# A nanobody against a Bacteroidota CoA-binding domain-containing protein

A helical tyrosine, offering both an aromatic face and a hydroxyl group, marked the site on this target, a CoA-binding domain-containing protein from Bacteroidota. All structures and binding effects described here were predicted, and none is an experimental finding.

Target sequence: MKKKTLVLGASLKPNRYSNIAINRLVSNNQPTVAIGLREGTVNGVTIEKEQVDFKDIDTVTLYLGAKHQPEYYEYIVSLNPKRVIFNPGTENPEFYKILKANNIEVDLACTLVMLATNQY

Starting nanobody: EVQLVESGGRLVRTGGSLRLSCAASGRISEFMIIGWFRQAPGKEREVVAAIMVGDGISWHADFVKGRFTISRDNAKNTVYLQMNSLKPEDTAVYYCAAINFNTANGRLYVYWGQGTQVTVSS

Computed backbone of the complex, before any changes:
């Protein structure tokens, strides 16, 4: 089942987990869009700098530390995803409350492990 | 290729503690994720905890919340699972796995250990 995914906190550097995640999502045939600090392309996915109004986002996977998340609260809620995945190191209980209040699932997991074990 | 050998599984009483070890050998990447999985009788294999080799950041499944801790010793390429406050429902074969993503060709490689039995008695 395809789950269109926004990678938030994307990196052009191949040694970063967010970069690996984009590659793995594409290899898993998941429609993938990305937002990060630097524009560029990873495995055919353009990294946008701006809060683009992406449509039909099923999943947002976070590669941003908690201190960088507040500027995205309204944006992510506006995308109305089914779930937000908090990868290791991105945990943010304040954001869990906001997401749950808007009927968005909070998933404390590792995206790469989920993809590798067919649990995405 | 990566080889994984689990050890430390045994019979323990409810409320007891146990430490599992996963010795990794072969080509270890800084981008590798090493995790503990378990499979109880009649159930699907499920992830328990994982650790990112590069930065040491770890993740634990909700059902082990506060009871299990994954850690690693980089010098010995060994990953541990410290299990405290054990319950009968923790009874399972525990597997170590290494998940390696080759950034050059985009391929994912998963290497499994043979498993170690943990039994928690009433």

Numbering runs sequentially along each chain, without an antibody scheme. The tyrosine, Tyr17, initially lay against the binder's Ile33 and Met52. The binder's CDR2 covered the target's loop residue Pro88, while CDR3 reached the helical residues Ile20, Arg24, Val113 and Ala116. Every swap was made in the binder, and each mutant was built on and compared with the current lead, the best design up to that point.

## Met32Val

Met32Val moved predicted binding neither up nor down, and was dropped. This CDR1 methionine had only grazed the target's Tyr17, so little was lost when valine found no steady partner.

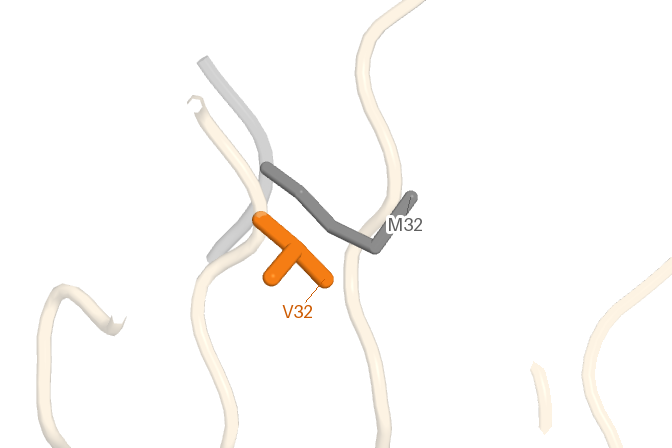
Met32Val, with the old side chain gray and the new one orange; target residues, blue in close-ups, are too distant to appear here. Each close-up shows one of several predicted models, with close polar atoms joined by dashes; the text goes by what most predictions agree on, which may be fewer bonds.

## Ile57Arg

The Ile57Arg mutant was predicted to bind better and became the current lead. Arginine preserved this CDR2 position's packing against the target's Pro88 and added a hydrogen bond to its backbone. A long hydrogen-bond donor probably suited the loop's carbonyl oxygen.

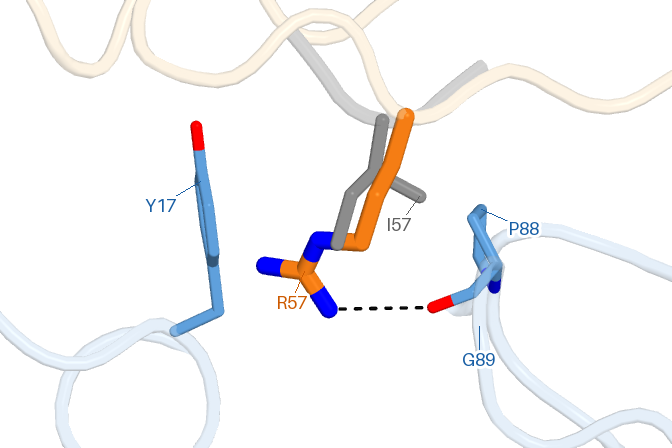
Ile57Arg beside target Tyr17, Pro88 and Gly89.

## Met52Tyr, Ser58Thr and Leu108Glu

Against the current lead, Met52Tyr with Ser58Thr and Leu108Glu gave weaker modelled binding. Tyrosine additionally reached the target's Cys110, threonine skimmed Pro88, and glutamate formed a salt bridge with Arg24. These contacts did not explain the loss, and the set was discarded.

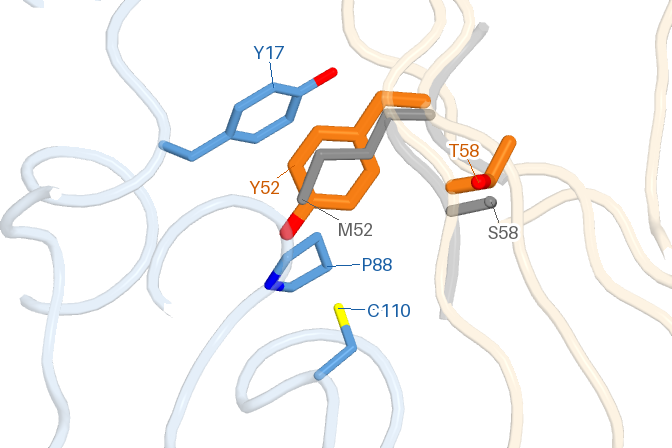
Met52Tyr and Ser58Thr with target Tyr17, Pro88 and Cys110.

## Val110Phe

Val110Phe left the binder's predicted hold neither tighter nor looser. The ring rested on the target's Ala116, which valine had hardly reached, but the fuller contact brought no evident benefit and valine stayed.

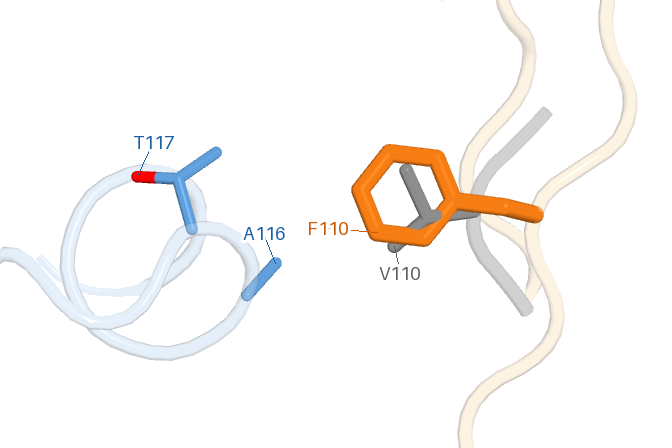
Val110Phe near target Ala116 and Thr117.

## Leu108Gly

Leu108Gly underperformed the current lead in computed binding and was rejected. The CDR3 leucine had lain across the target's Arg24 and Ala116, whereas glycine only brushed Arg24, and the binder shifted. A side chain here may have helped to seat the loop.

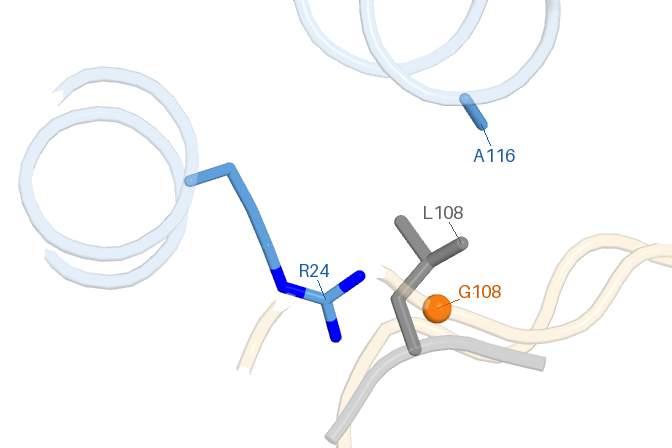
Leu108Gly with target Arg24 and Ala116.

## Met52Phe, Arg57Val and Trp59Met

The predicted outcome of Met52Phe, Arg57Val and Trp59Met was a loss, and none was kept. Phenylalanine added contact with the target's Cys110, but valine and methionine gave up the hydrogen bonds to the target backbone at Pro88 and Leu108. Those bonds plausibly mattered, though the swaps' effects could not be separated.

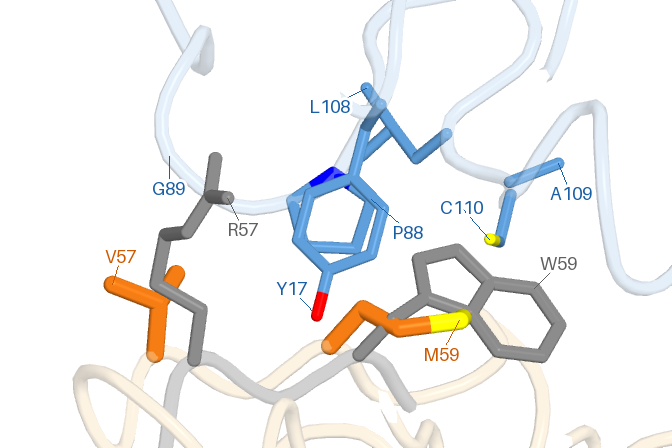
Trp59Met and Arg57Val with target Pro88, Leu108 and Ala109.

## Gly106Asp

Gly106Asp sent predicted binding in no clear direction and was set aside. The binder's backbone still bonded to the target's Arg24, while aspartate met Asn23 and hydrogen-bonded to Ser27. The cost of stripping water from the carboxylate may have offset these additions.

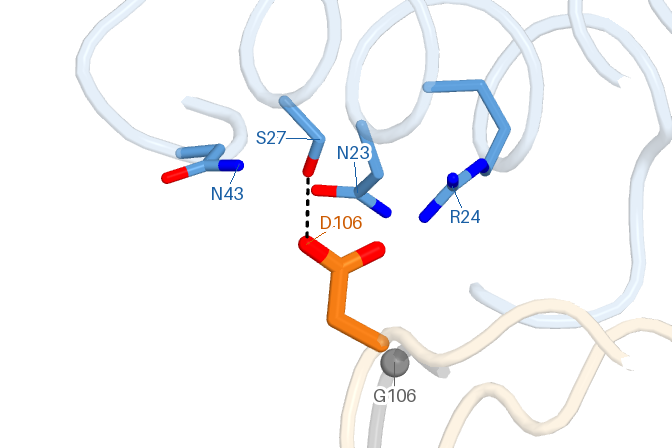
Gly106Asp near target Asn23, Arg24 and Ser27.

## Met52Tyr

With Met52Tyr alone, the interface was predicted to bind better, and the swap was adopted. Like methionine, tyrosine lay against the target's Tyr17 and Pro88, but it also extended to Cys110. Its broad ring probably filled this space more completely.

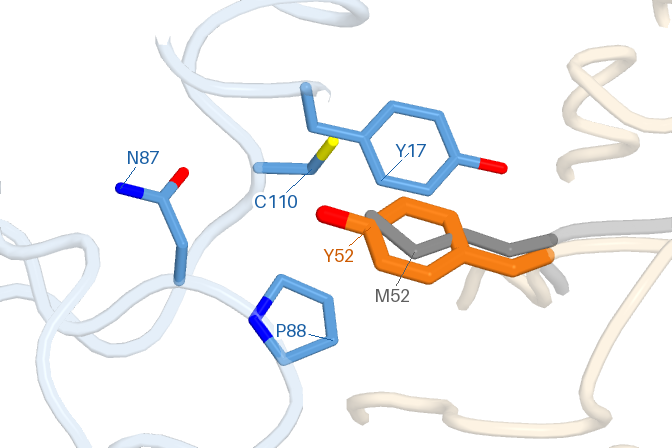
Met52Tyr among target Tyr17, Pro88 and Cys110.

## Ile33Tyr

Ile33Tyr was computed to bind far more weakly than the current lead, so isoleucine remained. It had nestled against the target's Leu112 and Val113, whereas the mutant could not be placed reliably on the target. Crowding by the larger ring was a plausible cause.

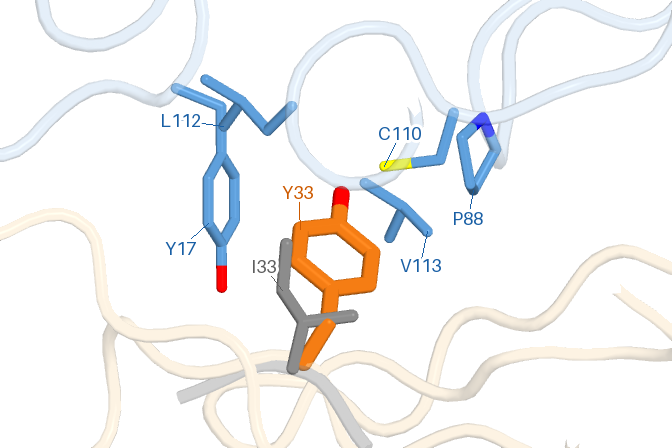
Ile33Tyr laid onto the earlier design's pose, with target Tyr17, Leu112 and Val113.

## Leu108Glu

Leu108Glu loosened the modelled hold and was not retained. Glutamate kept leucine's contact with the target's Ala116 but replaced packing on Arg24 with a salt bridge, which perhaps failed to repay the partial burial of a charge. This swap may also have burdened the earlier mutant that contained it.

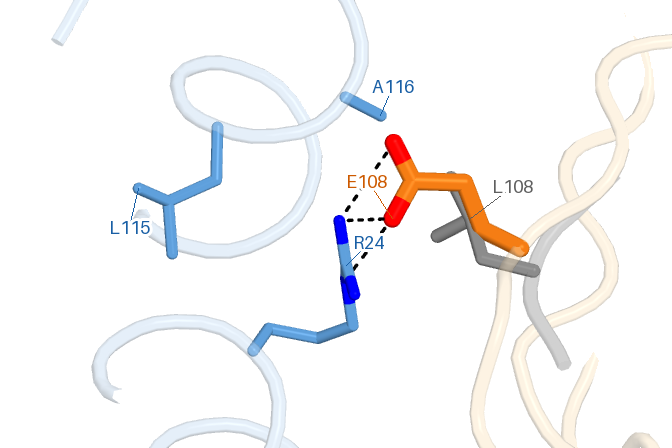
Leu108Glu beside target Arg24, Leu115 and Ala116.

## Phe31His, Gly54Asp, Leu108Gln and Val110Leu

Together, Phe31His, Gly54Asp, Leu108Gln and Val110Leu outperformed the current lead in predicted binding, and all were carried forward. Histidine and glutamine preserved their predecessors' packing while adding hydrogen bonds to the target's Asn15 and Arg24, respectively. Aspartate bonded to Tyr17, where glycine had made no lasting contact, and leucine merely grazed Ala116. No single swap could be credited.

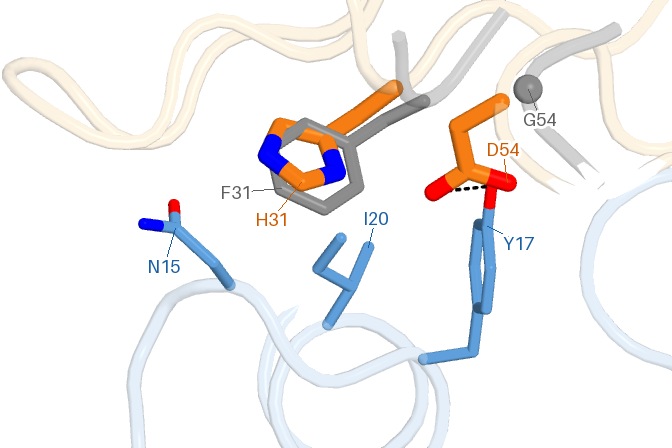
Phe31His and Gly54Asp with target Asn15, Tyr17 and Ile20.

## Asn105Thr, Gly106Asn and Arg107Ser

Asn105Thr, Gly106Asn and Arg107Ser brought a predicted gain and entered the current lead. The new Asn106 leaned on the target's Asn23 and maintained the backbone hydrogen bond to Arg24. Serine just reached Arg24, and position 105 still lacked a steady partner. Added packing or altered loop shape could have contributed.

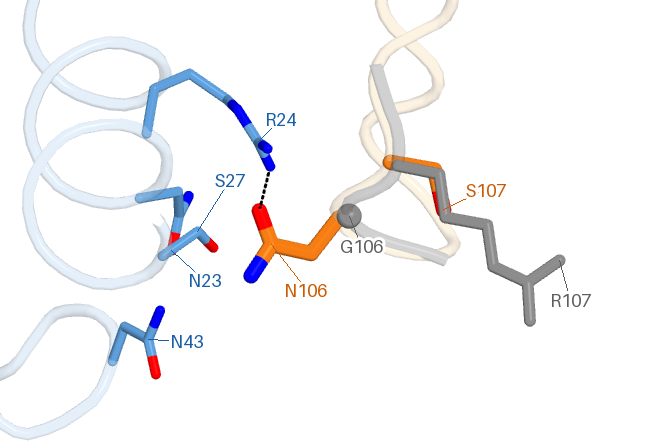
Gly106Asn and Arg107Ser near target Asn23, Arg24 and Ser27.

## Tyr52Arg, Arg57Asn, Ser58Phe and Phe101Leu

Tyr52Arg, Arg57Asn, Ser58Phe and Phe101Leu drove predicted binding steeply downward and were rejected. Position 52 lost the target's Pro88 and Cys110, position 57 its hydrogen bond to Pro88, and position 101 its contact with Leu112, while position 58 stayed marginal. The binder's Trp59 found new packing but let go of the target's Leu108, suggesting a broad disturbance of CDR2.

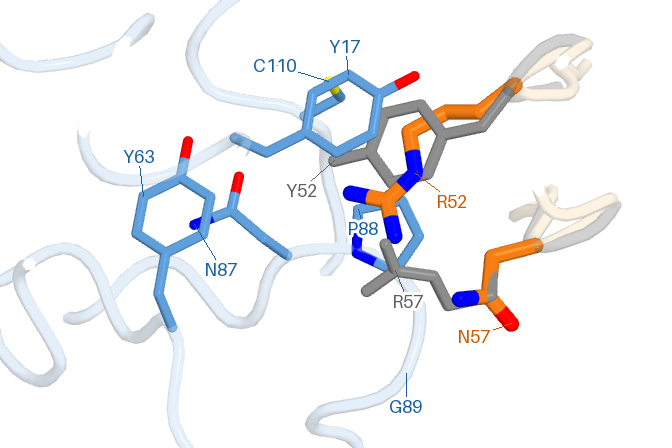
Tyr52Arg and Arg57Asn among target Tyr17, Pro88 and Cys110.

## Thr103Ile

The Thr103Ile mutant was expected to bind much like the current lead, and threonine stayed. Both side chains touched the target's Pro14, and isoleucine exchanged Ile20 for Asn15, apparently an even trade.

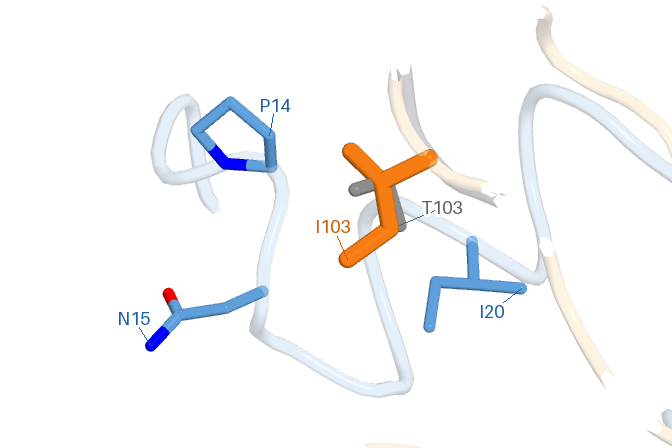
Thr103Ile with target Pro14, Asn15 and Ile20.

## Asn102Asp

Asn102Asp was about equivalent to the current lead in modelled binding and was passed over. Neither the amide nor the acid engaged the target consistently.

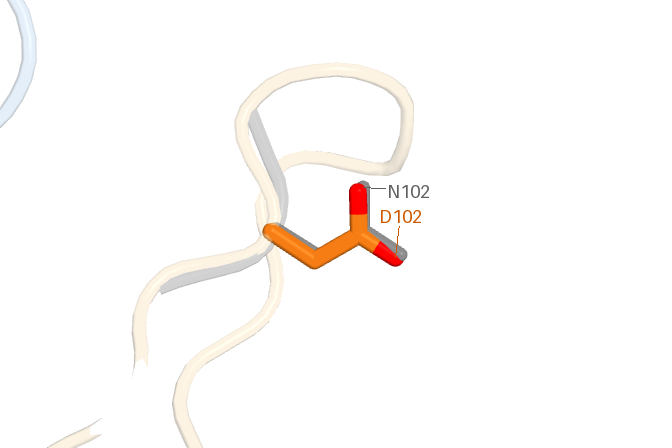
Asn102Asp, with no target residue near enough to be drawn.

## Asp54Ile

Asp54Ile neither tightened nor loosened the predicted hold appreciably, and aspartate was retained. Isoleucine forfeited the hydrogen bond to the target's Tyr17 and scarcely met that residue, so the bond appeared dispensable.

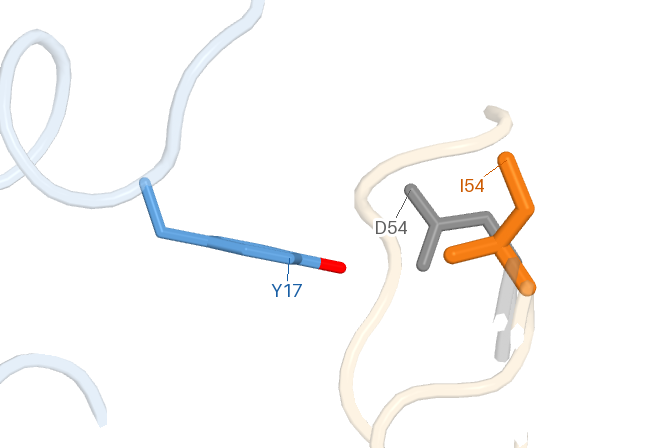
Asp54Ile beside target Tyr17.

## Phe101Tyr

Phe101Tyr was predicted to perform like the current lead and was not adopted. Either ring sat against the target's Ile20, Arg24 and Leu112, and the hydroxyl added no evident interaction.

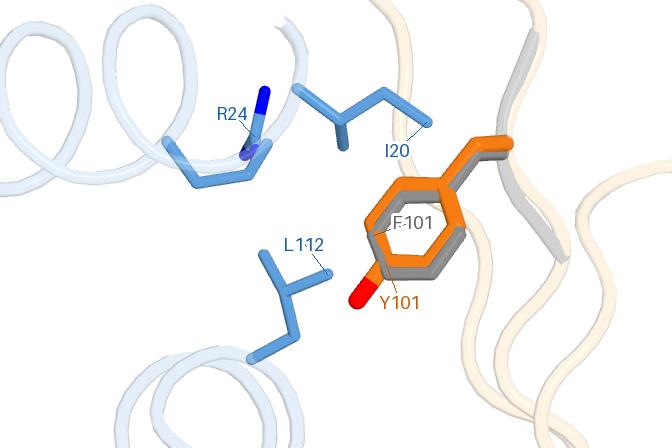
Phe101Tyr with target Ile20, Arg24 and Leu112.

## Tyr109Asn

The computed result of Tyr109Asn was a wash, leaving tyrosine in place. Neither residue made sustained contact with the target, which probably explained the tolerance.

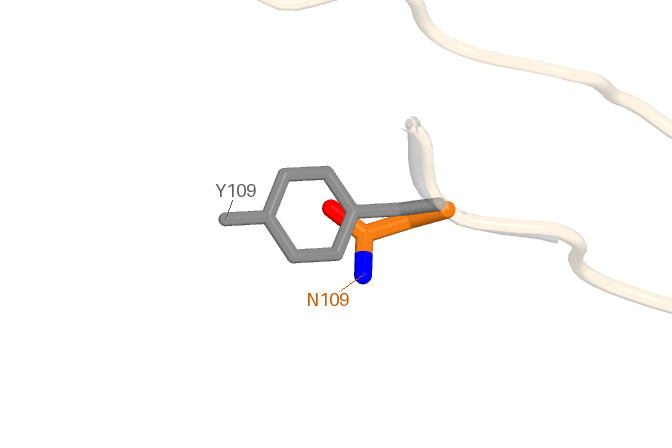
Tyr109Asn, with no target residue within drawing range.

## The resulting design and the target's preferences

The best design overall carried Phe31His, Met52Tyr, Gly54Asp, Ile57Arg, Asn105Thr, Gly106Asn, Arg107Ser, Leu108Gln and Val110Leu. It was predicted to bind far better than the starting nanobody, through a confidently modelled interface.

Final sequence: EVQLVESGGRLVRTGGSLRLSCAASGRISEHMIIGWFRQAPGKEREVVAAIYVDDGRSWHADFVKGRFTISRDNAKNTVYLQMNSLKPEDTAVYYCAAINFNTATNSQYLYWGQGTQVTVSS

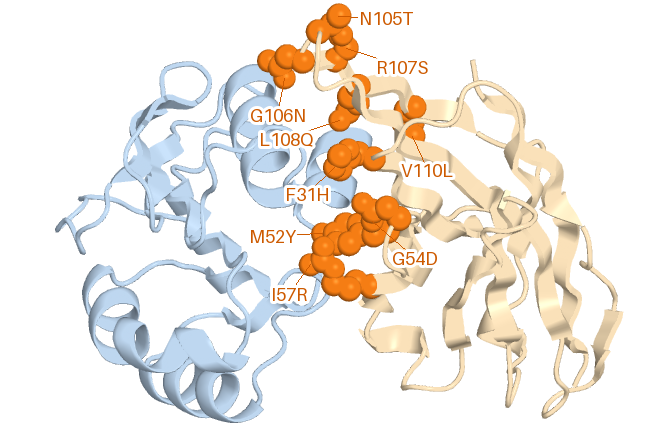
The final complex, with the target pale blue, the binder pale orange and side chains that differ from the start as orange spheres.

The predictions favored a CDR2 that combined packing with recognition of the target's backbone. The clearest evidence supported the binder's Tyr52, spanning the target's Tyr17, Pro88 and Cys110, and its Arg57, bonding to Pro88, since each helped as a lone swap. The binder's Trp59 bonded to the target's strand at Leu108, although its contribution was never isolated.

Along the target's helices, the favored binder placed a compact aliphatic Ile33 against Leu112 and Val113, and an aromatic ring at position 101 against Ile20, Arg24 and Leu112. Its Phe37 and Ile99 supplied further packing. His31, Asn106 and Gln108 in the binder paired packing with hydrogen bonding, but were favored only within groups of swaps.

The predictions argued against a bulky ring at binder position 33, glycine or an acid at 108, and wholesale replacement of the CDR2 contacts. Single swaps at 32, 54, 102, 103, 109 and 110 made little difference. An added polar contact was no guarantee of tighter predicted binding, particularly when it displaced existing packing.